Substitutions in a minibinder against a Companilactobacillus transcription regulator

The starting design is a 94-residue helical minibinder that rests two of its helices against a transcription regulator from Companilactobacillus, possibly just one domain of that protein. Every structure and binding outcome here is computed rather than measured.

Target sequence: MDRIFGILIKNVSNDLNRDAEKFAVTLDLTRMQMSIIDYIARNESDRDIFQKDIEKEFNIRRASATSALKLMEKKDLLVRVPTQKDARLKRLILTTKSRQMTEKISDYFETTENMVNQIVGAKKISTVKEGLTKISDYFNK

Starting binder: MTKRERALKELERLFLRFIDLFVAHVRGGMKSESKFKAAERALAREGDALKRLIDADPAAAKDPKAQRHRRLIKQFSEIIDDARGMLEEYLAAQ

The two are predicted to dock like this:
């Protein structure tokens, strides 16, 4: 019997996460903190970034996002800025400490993305990503 | 180091200074109207200095990172306006 799809996905996810964690440690970050900094840096010039965006992007529960963001605030990686319309809705803004890391973090993710594209092949990578997206969309209804 | 590289490094330094000031203002909270206005003026001066440097430098006009900095100082000015509105509402309720 061929290896089932769920086991393959779990193993690839674990492999990628371990690699990212090794890099994140060099910046005194967890893998999740590194990912959140990268996400905010990529998107903040286009729109305000809120906790709900973190929950959606990383497919994590509200409590987990809250805990991660509180720790990042304590580590001086970001601040949360209330909005006038709803003081409970807070913008996530990177500090200088985080912004000094964003180029290295971006380079890491770009290098990893390029390596995955080479391993899978240029003709197949879009099909693989489309398939993964469809599966994810089905379960997040 | 080339002239363009030096200009881009100076833009990065000014942007990070603006971010430090913004973060300090956010963390300082609503201490008093006069301190809030002083922080707003300081942020405006730093933001204007960064914009002038971008506008005066043809290399910056082409650099995506410098243009992102320009957009961010505009967004952060809007955040300060939002915070002023909140302060005014708080003071009116006293």
């Amino acid at each position: 019997m061929d290896r089932i799809f769920g086991i393959l996905i779990k193993n690839v996810s674990n492999d990628l996460n371990r690699d990212a964690e090794k890099f994140a440690v060099t910046l005194d970050l967890t893998r999740m903190q590194m990912s959140i900094i990268d996400y905010i840096a990529r998107n903040e010039s286009d729109r305000d970034i809120f906790q709900k965006d973190i929950e959606k992007e990383f497919n994590i529960r509200r409590a987990s996002a809250t805990s991660a963001l509180k720790l990042m605030e304590k580590k001086d990686l970001l601040v949360r800025v209330p909005t006038q319309k709803d003081a409970r809705l807070k913008r996530l803004i990177l500090t200088t400490k985080s912004r000094q890391m964003t180029e290295k973090i971006s380079d890491y993710f770009e290098t990893t993305e390029n390596m995955v594209n080479q391993i899978v092949g240029a003709k197949k990578i879009s099909t693989v990503k489309e398939g993964l997206t469809k599966i994810s969309d089905y379960f997040n209804k | 180091m080339t002239k363009r590289e030096r200009a881009l490094k100076e833009l990065e330094r000014l942007f990070l200074r603006f971010i430090d000031l913004f973060v300090a203002h956010v963390r300082g909270g609503m201490k008093s109207e006069s301190k809030f206005k002083a922080a707003e003026r300081a942020l405006a001066r730093e933001g204007d200095a960064l914009k002038r440097l971008i506008d005066a430098d043809p290399a910056a006009a082409k650099d995506p990172k410098a243009q992102r900095h320009r957009r961010l100082i505009k967004q952060f000015s809007e955040i300060i306006d939002d915070a002023r509105g909140m302060l005014e509402e708080y003071l009116a309720a006293q």

Helix 1 supplies a mostly hydrophobic face. Binder F15, L16, I19, F22, V23 and V26 cover target strand residues V79, V81 and I93, along with nearby T95, T96 and R99. Binder D20 hydrogen bonds to target T96, and binder R27 pairs with target D76. The face of helix 4 is more polar: binder R68, R71, L72 and Q75 gather around target E44 and S45, binder F76 and I79 lie on target I93 and R91, and binder D82, M86 and E89 meet the target loop around Q84.

Each round is built on, and compared with, the best design so far, which I call the reference.

Round 1 is R68K, at a helix 4 arginine that rests against target S45. The prediction is that this makes a worse binder, so R68 stays. The lysine hydrogen bonds to target S45 and forms a salt bridge with target D46, but the pose shifts. Binder F15 and I19 move from target R99 to I93, and binder L16 leaves target T96. The local gain may come at the cost of how helix 1 sits.

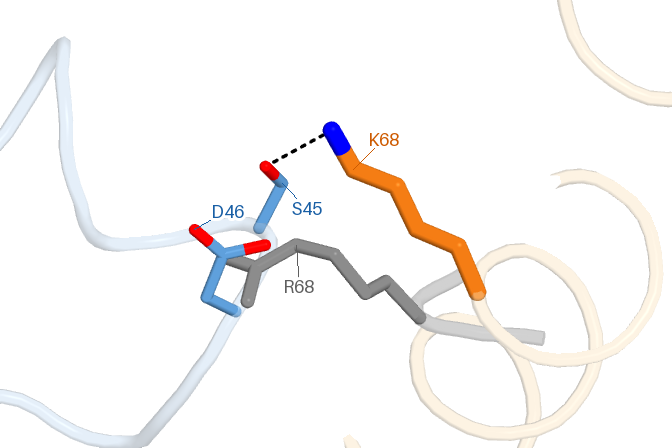
R68K with target S45 and D46, the old binder laid onto the new pose, showing the old side chain in gray, the new one in orange and target residues in blue. Only one of the repeated predictions is pictured each time, with dashes for its possible hydrogen bonds; the text follows the consensus of the predictions, so the two can differ.

Round 2 is D20N, where the helix 1 aspartate touches and hydrogen bonds to target T96. It appears inconsequential for predicted binding, and the reference is unchanged. The asparagine only grazes that threonine, which suggests that neither the hydrogen bond nor the negative charge contributes much. An exposed hydrogen bond often earns little, because water can satisfy both partners.

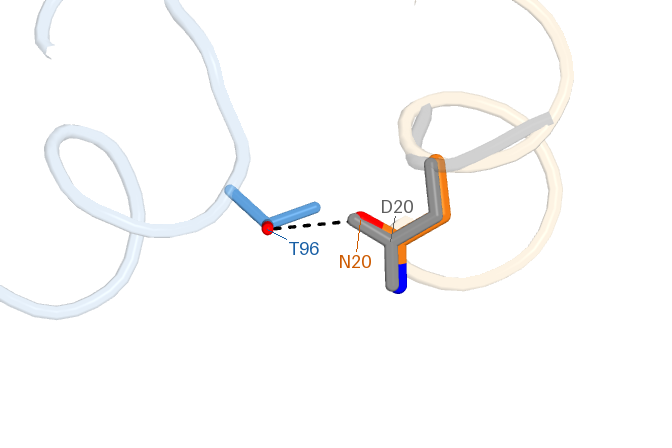
D20N on the binder, drawn with target T96.

Round 3 is R27T. This helix 1 arginine makes a salt bridge with target D76 and lies against target V79. The variant is predicted to engage the target far less strongly than the reference does, and is dropped. It cannot be placed reliably, so there are no new contacts to read. Threonine lacks arginine's reach and charge and is a poorer helix former, any of which could matter.

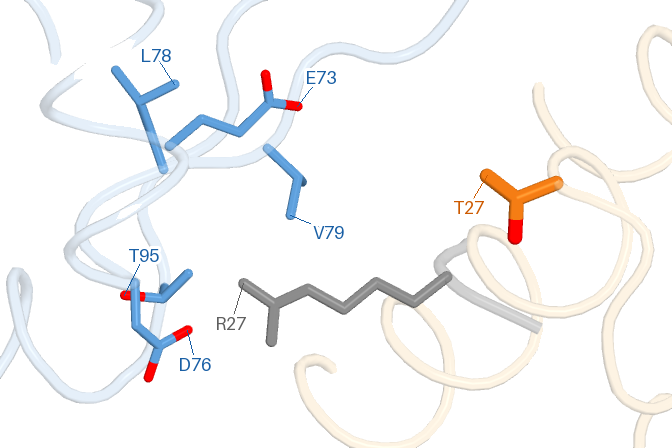
R27T laid onto the earlier design's pose, with target E73, D76, L78, V79 and T95.

Round 4 is Q75R+I79L, both on helix 4. The glutamine hydrogen bonds to the backbone of target E44 and touches target S45, while the isoleucine leans on target R91. Judged against the reference, the pair confers diminished predicted binding and is not kept. The leucine still meets target R91, and the arginine runs along target S45 and R47 to a salt bridge with D48. However, the backbone bond is gone, as are the hydrogen bond from binder R71 to target S45 and the contacts of binder V23 and F76 with target T95 and I93. These losses may outweigh the new charge pair, though neither substitution can be blamed alone.

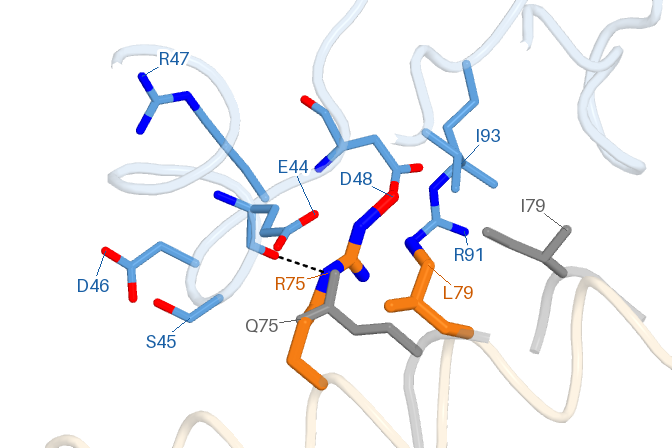
Q75R+I79L with the target stretch from E44 to D48, plus target R91 and I93.

Round 5 is L53F, at a helix 2 leucine with no consistent contact with the target. Relative to the reference, computed binding improves, and this variant becomes the new reference. The phenylalanine makes no steady contact either, and binder R27 comes off target V79, so the contacts do not explain the gain. A larger side chain might pack the binder's own helices better, but that is a guess.

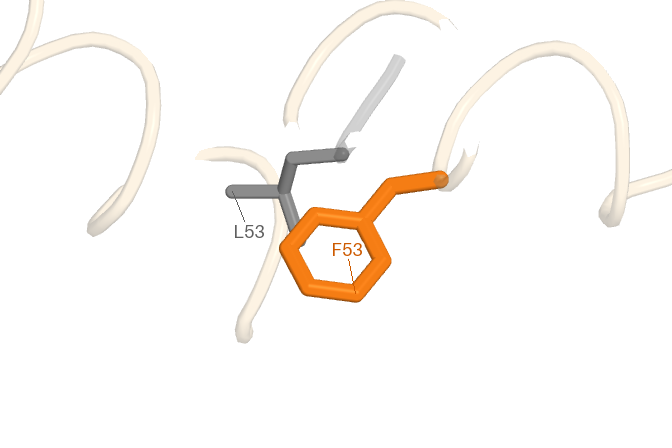
L53F with the old binder laid onto the new pose and no target residue near enough to draw.

Round 6 is E12H. In the current reference, this helix 1 glutamate forms a salt bridge with target R99. With histidine introduced, the predicted verdict is impaired binding, so E12 stays. The histidine has no lasting target contact, and the pose shifts. Binder R71 and L72 lose their packing around target E44 and S45. Binder I79 and M86 find target E44 and V81, but binder D82 ends up near the like charge of target D48. A mostly neutral histidine probably cannot replace a charge pair that helps orient the binder.

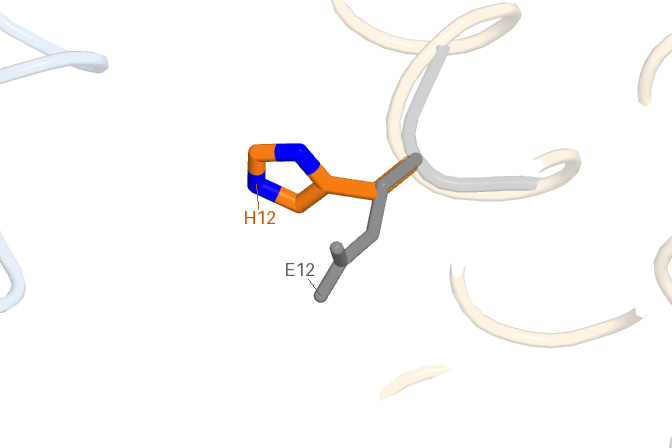
E12H with the old binder laid onto the new pose; no target residue is within drawing range.

Round 7 is R84K, at a binder arginine on helix 4 that has no regular partner on the target. This is predicted to be a worse binder and is set aside. The lysine has no such partner either. Binder I19 gains target I93, while binder Q75 and M86 lose target S45 and T83 respectively. The effect is presumably indirect, perhaps through the seating of helix 4.

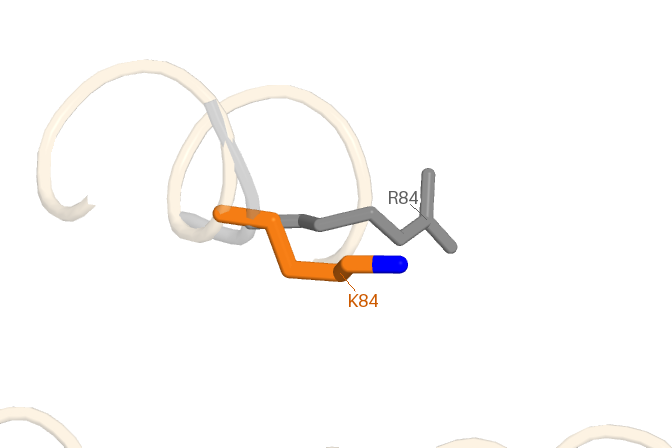
Binder R84K, the old binder laid onto the new pose, with no target residue close enough to show.

Round 8 is D82Q+G85M on helix 4. The aspartate touches target Q84, hydrogen bonds to its backbone and forms a salt bridge with target R91, while the glycine just brushes target Q84. The pair appears detrimental to modelled binding and is not carried forward. The glutamine bonds to the backbone of target E44 instead, and the methionine finds no stable contact. Binder M86 also loses target P82 and T83, and binder E89 loses its hydrogen bond to target Q84. A looser hold on this loop is the likely cause, and either substitution could be responsible.

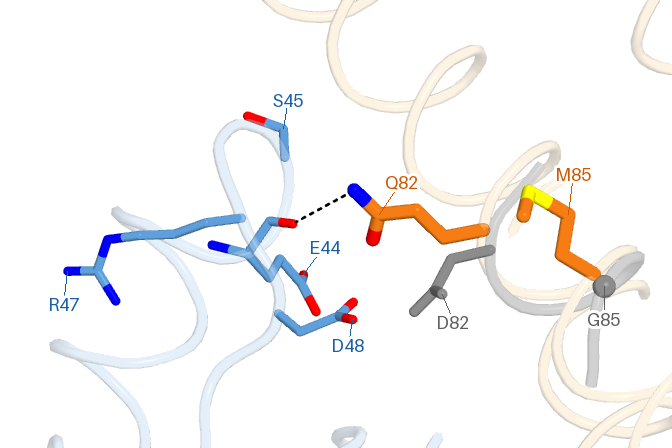
D82Q+G85M with target E44, S45, R47 and D48, the old binder laid onto the new pose.

Round 9 is F22Y, at a helix 1 ring that now sits on target V81 and P82. The variant is expected to engage the target much less strongly than the reference, so F22 stays. The tyrosine only skims target R80, V81 and P82. In the shifted pose, binder L16, R71 and L72 lose packing contacts, and binder E78 approaches the like charge of target D48. Tyrosine adds only a hydroxyl, but that group needs room and a hydrogen bond partner, which this nonpolar patch may not offer.

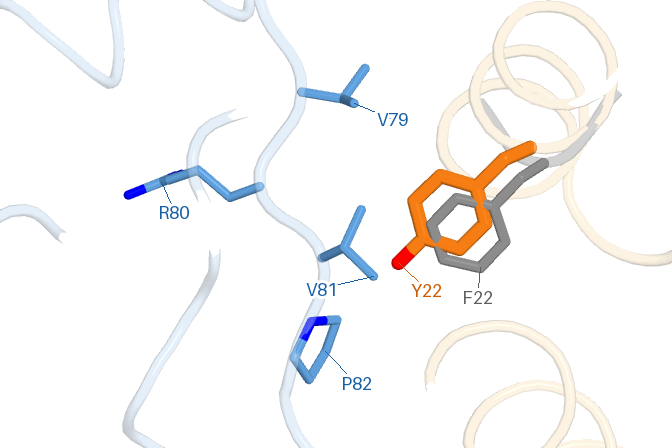
F22Y with target V79, R80, V81 and P82, the old binder laid onto the new pose.

Round 10 is I19M, where the helix 1 isoleucine now contacts target V81. Against the reference, it confers greatly diminished predicted binding and is discarded. The methionine keeps no steady contact with the target. Being hydrophobic seems not to be enough here: a compact, branched side chain may fit where a long, flexible one does not settle.

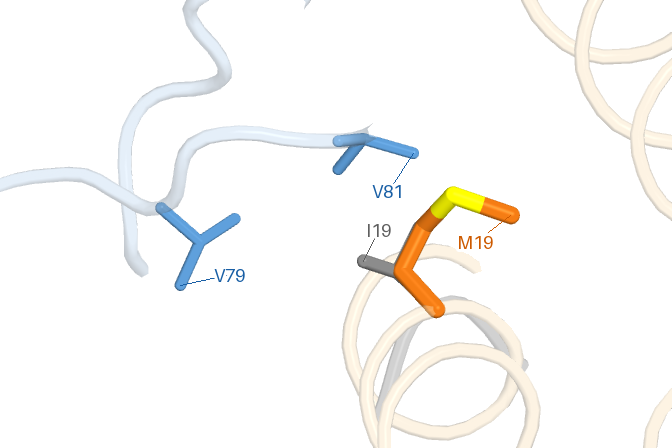
I19M on the binder, drawn with target V79 and V81.

Round 11 is S77G, at a helix 4 serine without a persistent target contact. Predicted binding improves on the reference, so S77G joins L53F in a new reference. The glycine does not engage the target either, and the contacts offer no explanation. Glycine usually destabilizes helices, so although a little flexibility might help this one settle, I would not generalize from it.

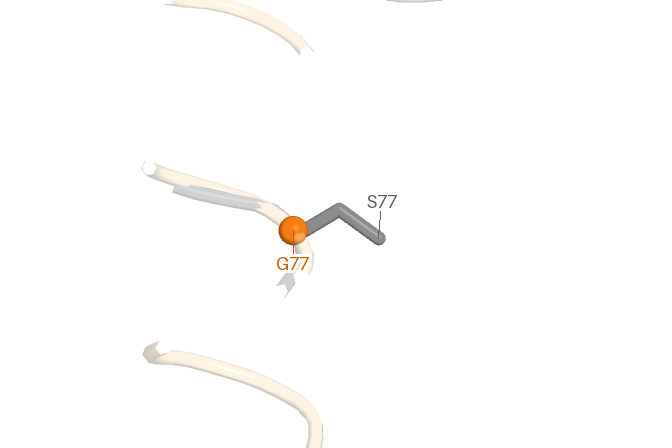
S77G on the binder, with no target residue near enough to be drawn.

Round 12 is E89D. This helix 4 glutamate lies against target Q84 and hydrogen bonds to it. If aspartate goes in, the computed verdict is a large impairment, and E89 is retained. The shorter side chain hardly reaches target Q84, and binder Q75 loses its packing against target S45 and R47. Since the charge is the same, reach is the likely issue, perhaps along with aspartate's lower helix propensity.

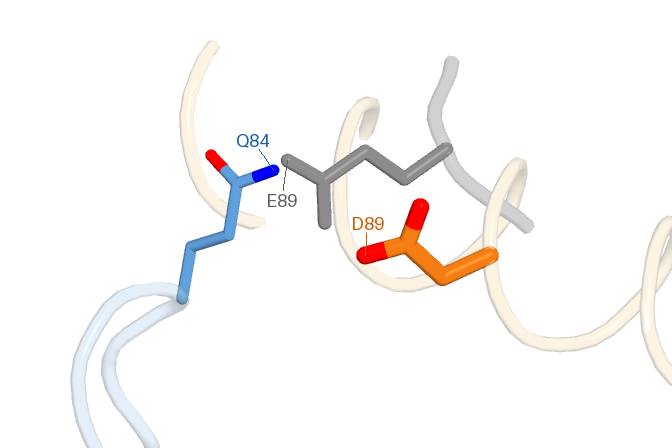
E89D on the binder, drawn with target Q84.

Round 13 is I19W+R71H. In this reference the isoleucine lightly touches target V79 and V81, and the arginine rests on target S45 and pairs with target D46. The prediction is a far worse binder, and neither substitution is kept. No trustworthy pose emerges. Tryptophan may be too bulky, consistent with the shape preference suggested by I19M, and histidine would probably give up the salt bridge, but the two effects cannot be separated.

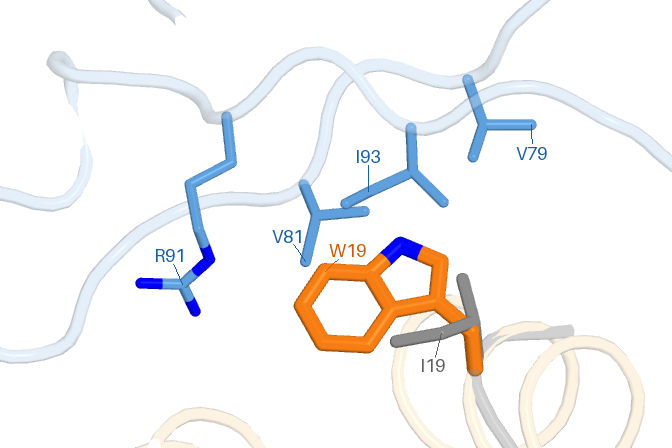
I19W laid onto the earlier design's pose, with target V79, V81, R91 and I93.

Round 14 is F76E+D82T on helix 4. The phenylalanine now only grazes target R99, whereas the aspartate contacts target T83, Q84 and R91, with its backbone hydrogen bond and salt bridge in place. The pair appears highly detrimental to predicted binding and is dropped. The binder takes a different pose, with the glutamate making no consistent contact and the threonine just reaching target D48. As in round 8, losing binder D82 is a plausible cause, though a charge at the formerly hydrophobic position 76 could also be costly.

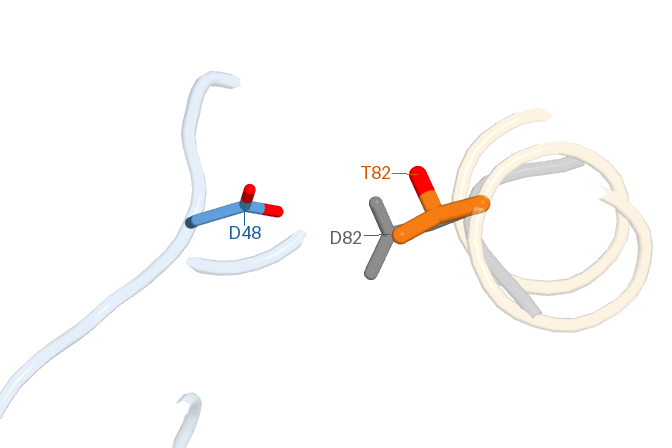
D82T with target D48, the old binder laid onto the new pose.

Round 15 is F22K+R71D. The ring covers target V81 and P82, and the arginine meets target S45 and D46. This variant is predicted to engage the target far less strongly than the reference, which stands. Its placement is too uncertain to give contacts. In the earlier pose, lysine would bring a charge to a nonpolar patch and aspartate would face the acidic target D46, so both are suspects.

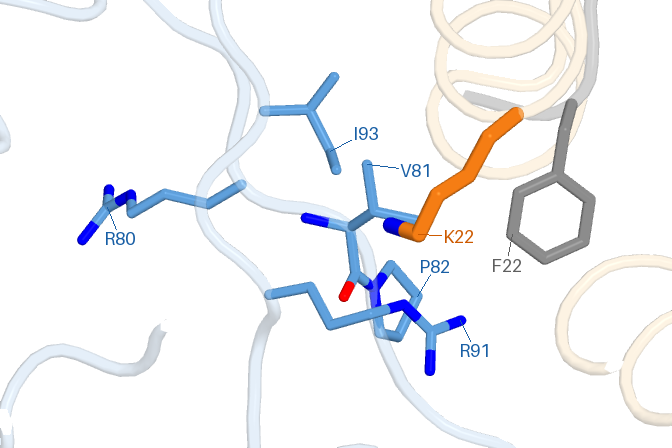
F22K laid onto the earlier design's pose, with target R80, V81, P82, R91 and I93.

Round 16 is R27F, with the arginine now forming its salt bridge to target E73. Judged against the reference, it gives weaker modelled binding, so R27 stays. The ring makes only glancing contact with target V81 and P82, while binder F22 loses target P82 and binder Q75 loses target S45. Together with R27T, this suggests that the position suits a long, positive side chain able to reach target E73 or D76.

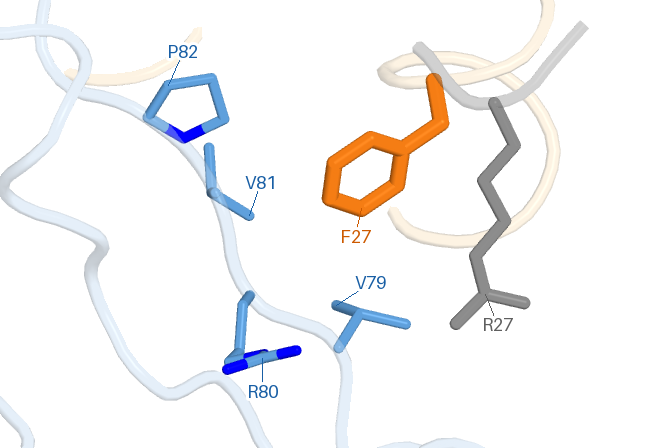
R27F with target V79, R80, V81 and P82, the old binder laid onto the new pose.

Round 17 is R45A+M86Q. Binder R45, on helix 2, has no stable target contact, and binder M86 lies across target P82, T83 and Q84. Relative to the reference, predicted binding improves, and both substitutions are carried forward. The alanine remains out of steady contact, while the glutamine keeps touching target Q84 and hydrogen bonds to the backbone of target P82. Binder F15 and L16 gain target R99 and binder I19 gains target T95, while binder F15 and F22 give up target I93 and P82. An amide plausibly suits the loop's exposed backbone, but neither substitution is tested alone, so the credit belongs to the pair.

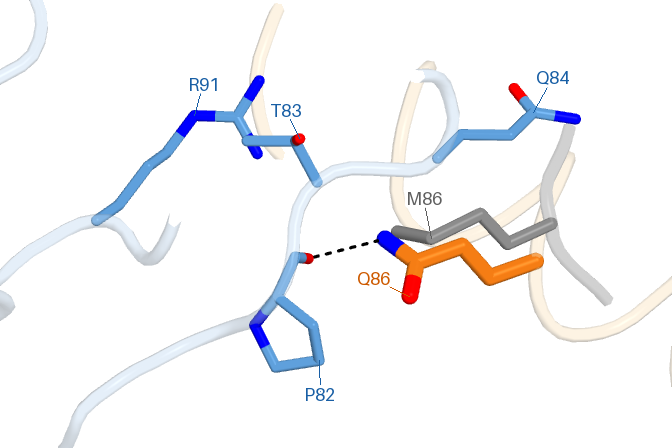
M86Q on the binder, drawn with target P82, T83, Q84 and R91.

The best design overall is R45A+L53F+S77G+M86Q. It is predicted to bind far better than the start, with a confidently modelled interface, although only Q86 among its new residues touches the target.

Final binder: MTKRERALKELERLFLRFIDLFVAHVRGGMKSESKFKAAERALAAEGDALKRFIDADPAAAKDPKAQRHRRLIKQFGEIIDDARGQLEEYLAAQ

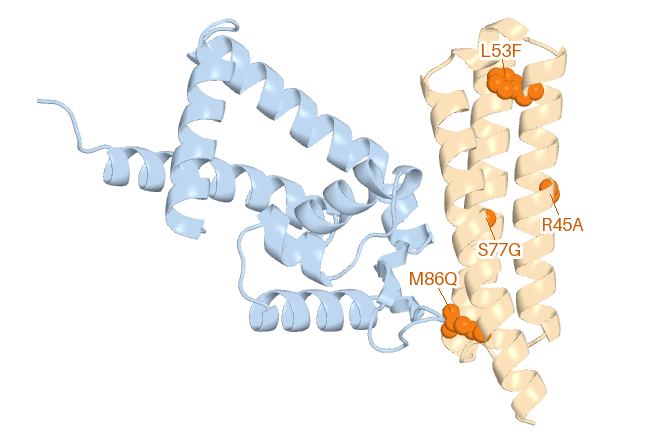
The whole final complex, with the target pale blue, the binder pale orange and the side chains that differ from the start as orange spheres.

For this target, the predictions favor a hydrophobic helix 1 face over target V79, V81, T95, T96 and R99, with a compact, branched isoleucine at binder position 19 and phenylalanine at 22. They also favor an acid at binder 12 and arginine at 27, whereas 20 tolerates asparagine. On helix 4, they favor arginine at 68 and a full-length glutamate at 89 to reach target Q84. With less certainty, because the evidence comes from paired substitutions, they favor binder R71 facing target D46, binder D82 bridging target R91 and the Q84 backbone, and binder Q86 against the backbone of target P82.

The predictions argue against longer or bulkier residues at binder 19, polar groups at 22, shortening E89, and removing the charges that pair with the target. Away from the interface they favor binder F53 and G77 and keeping R84, so positions that make no direct contact deserve testing too.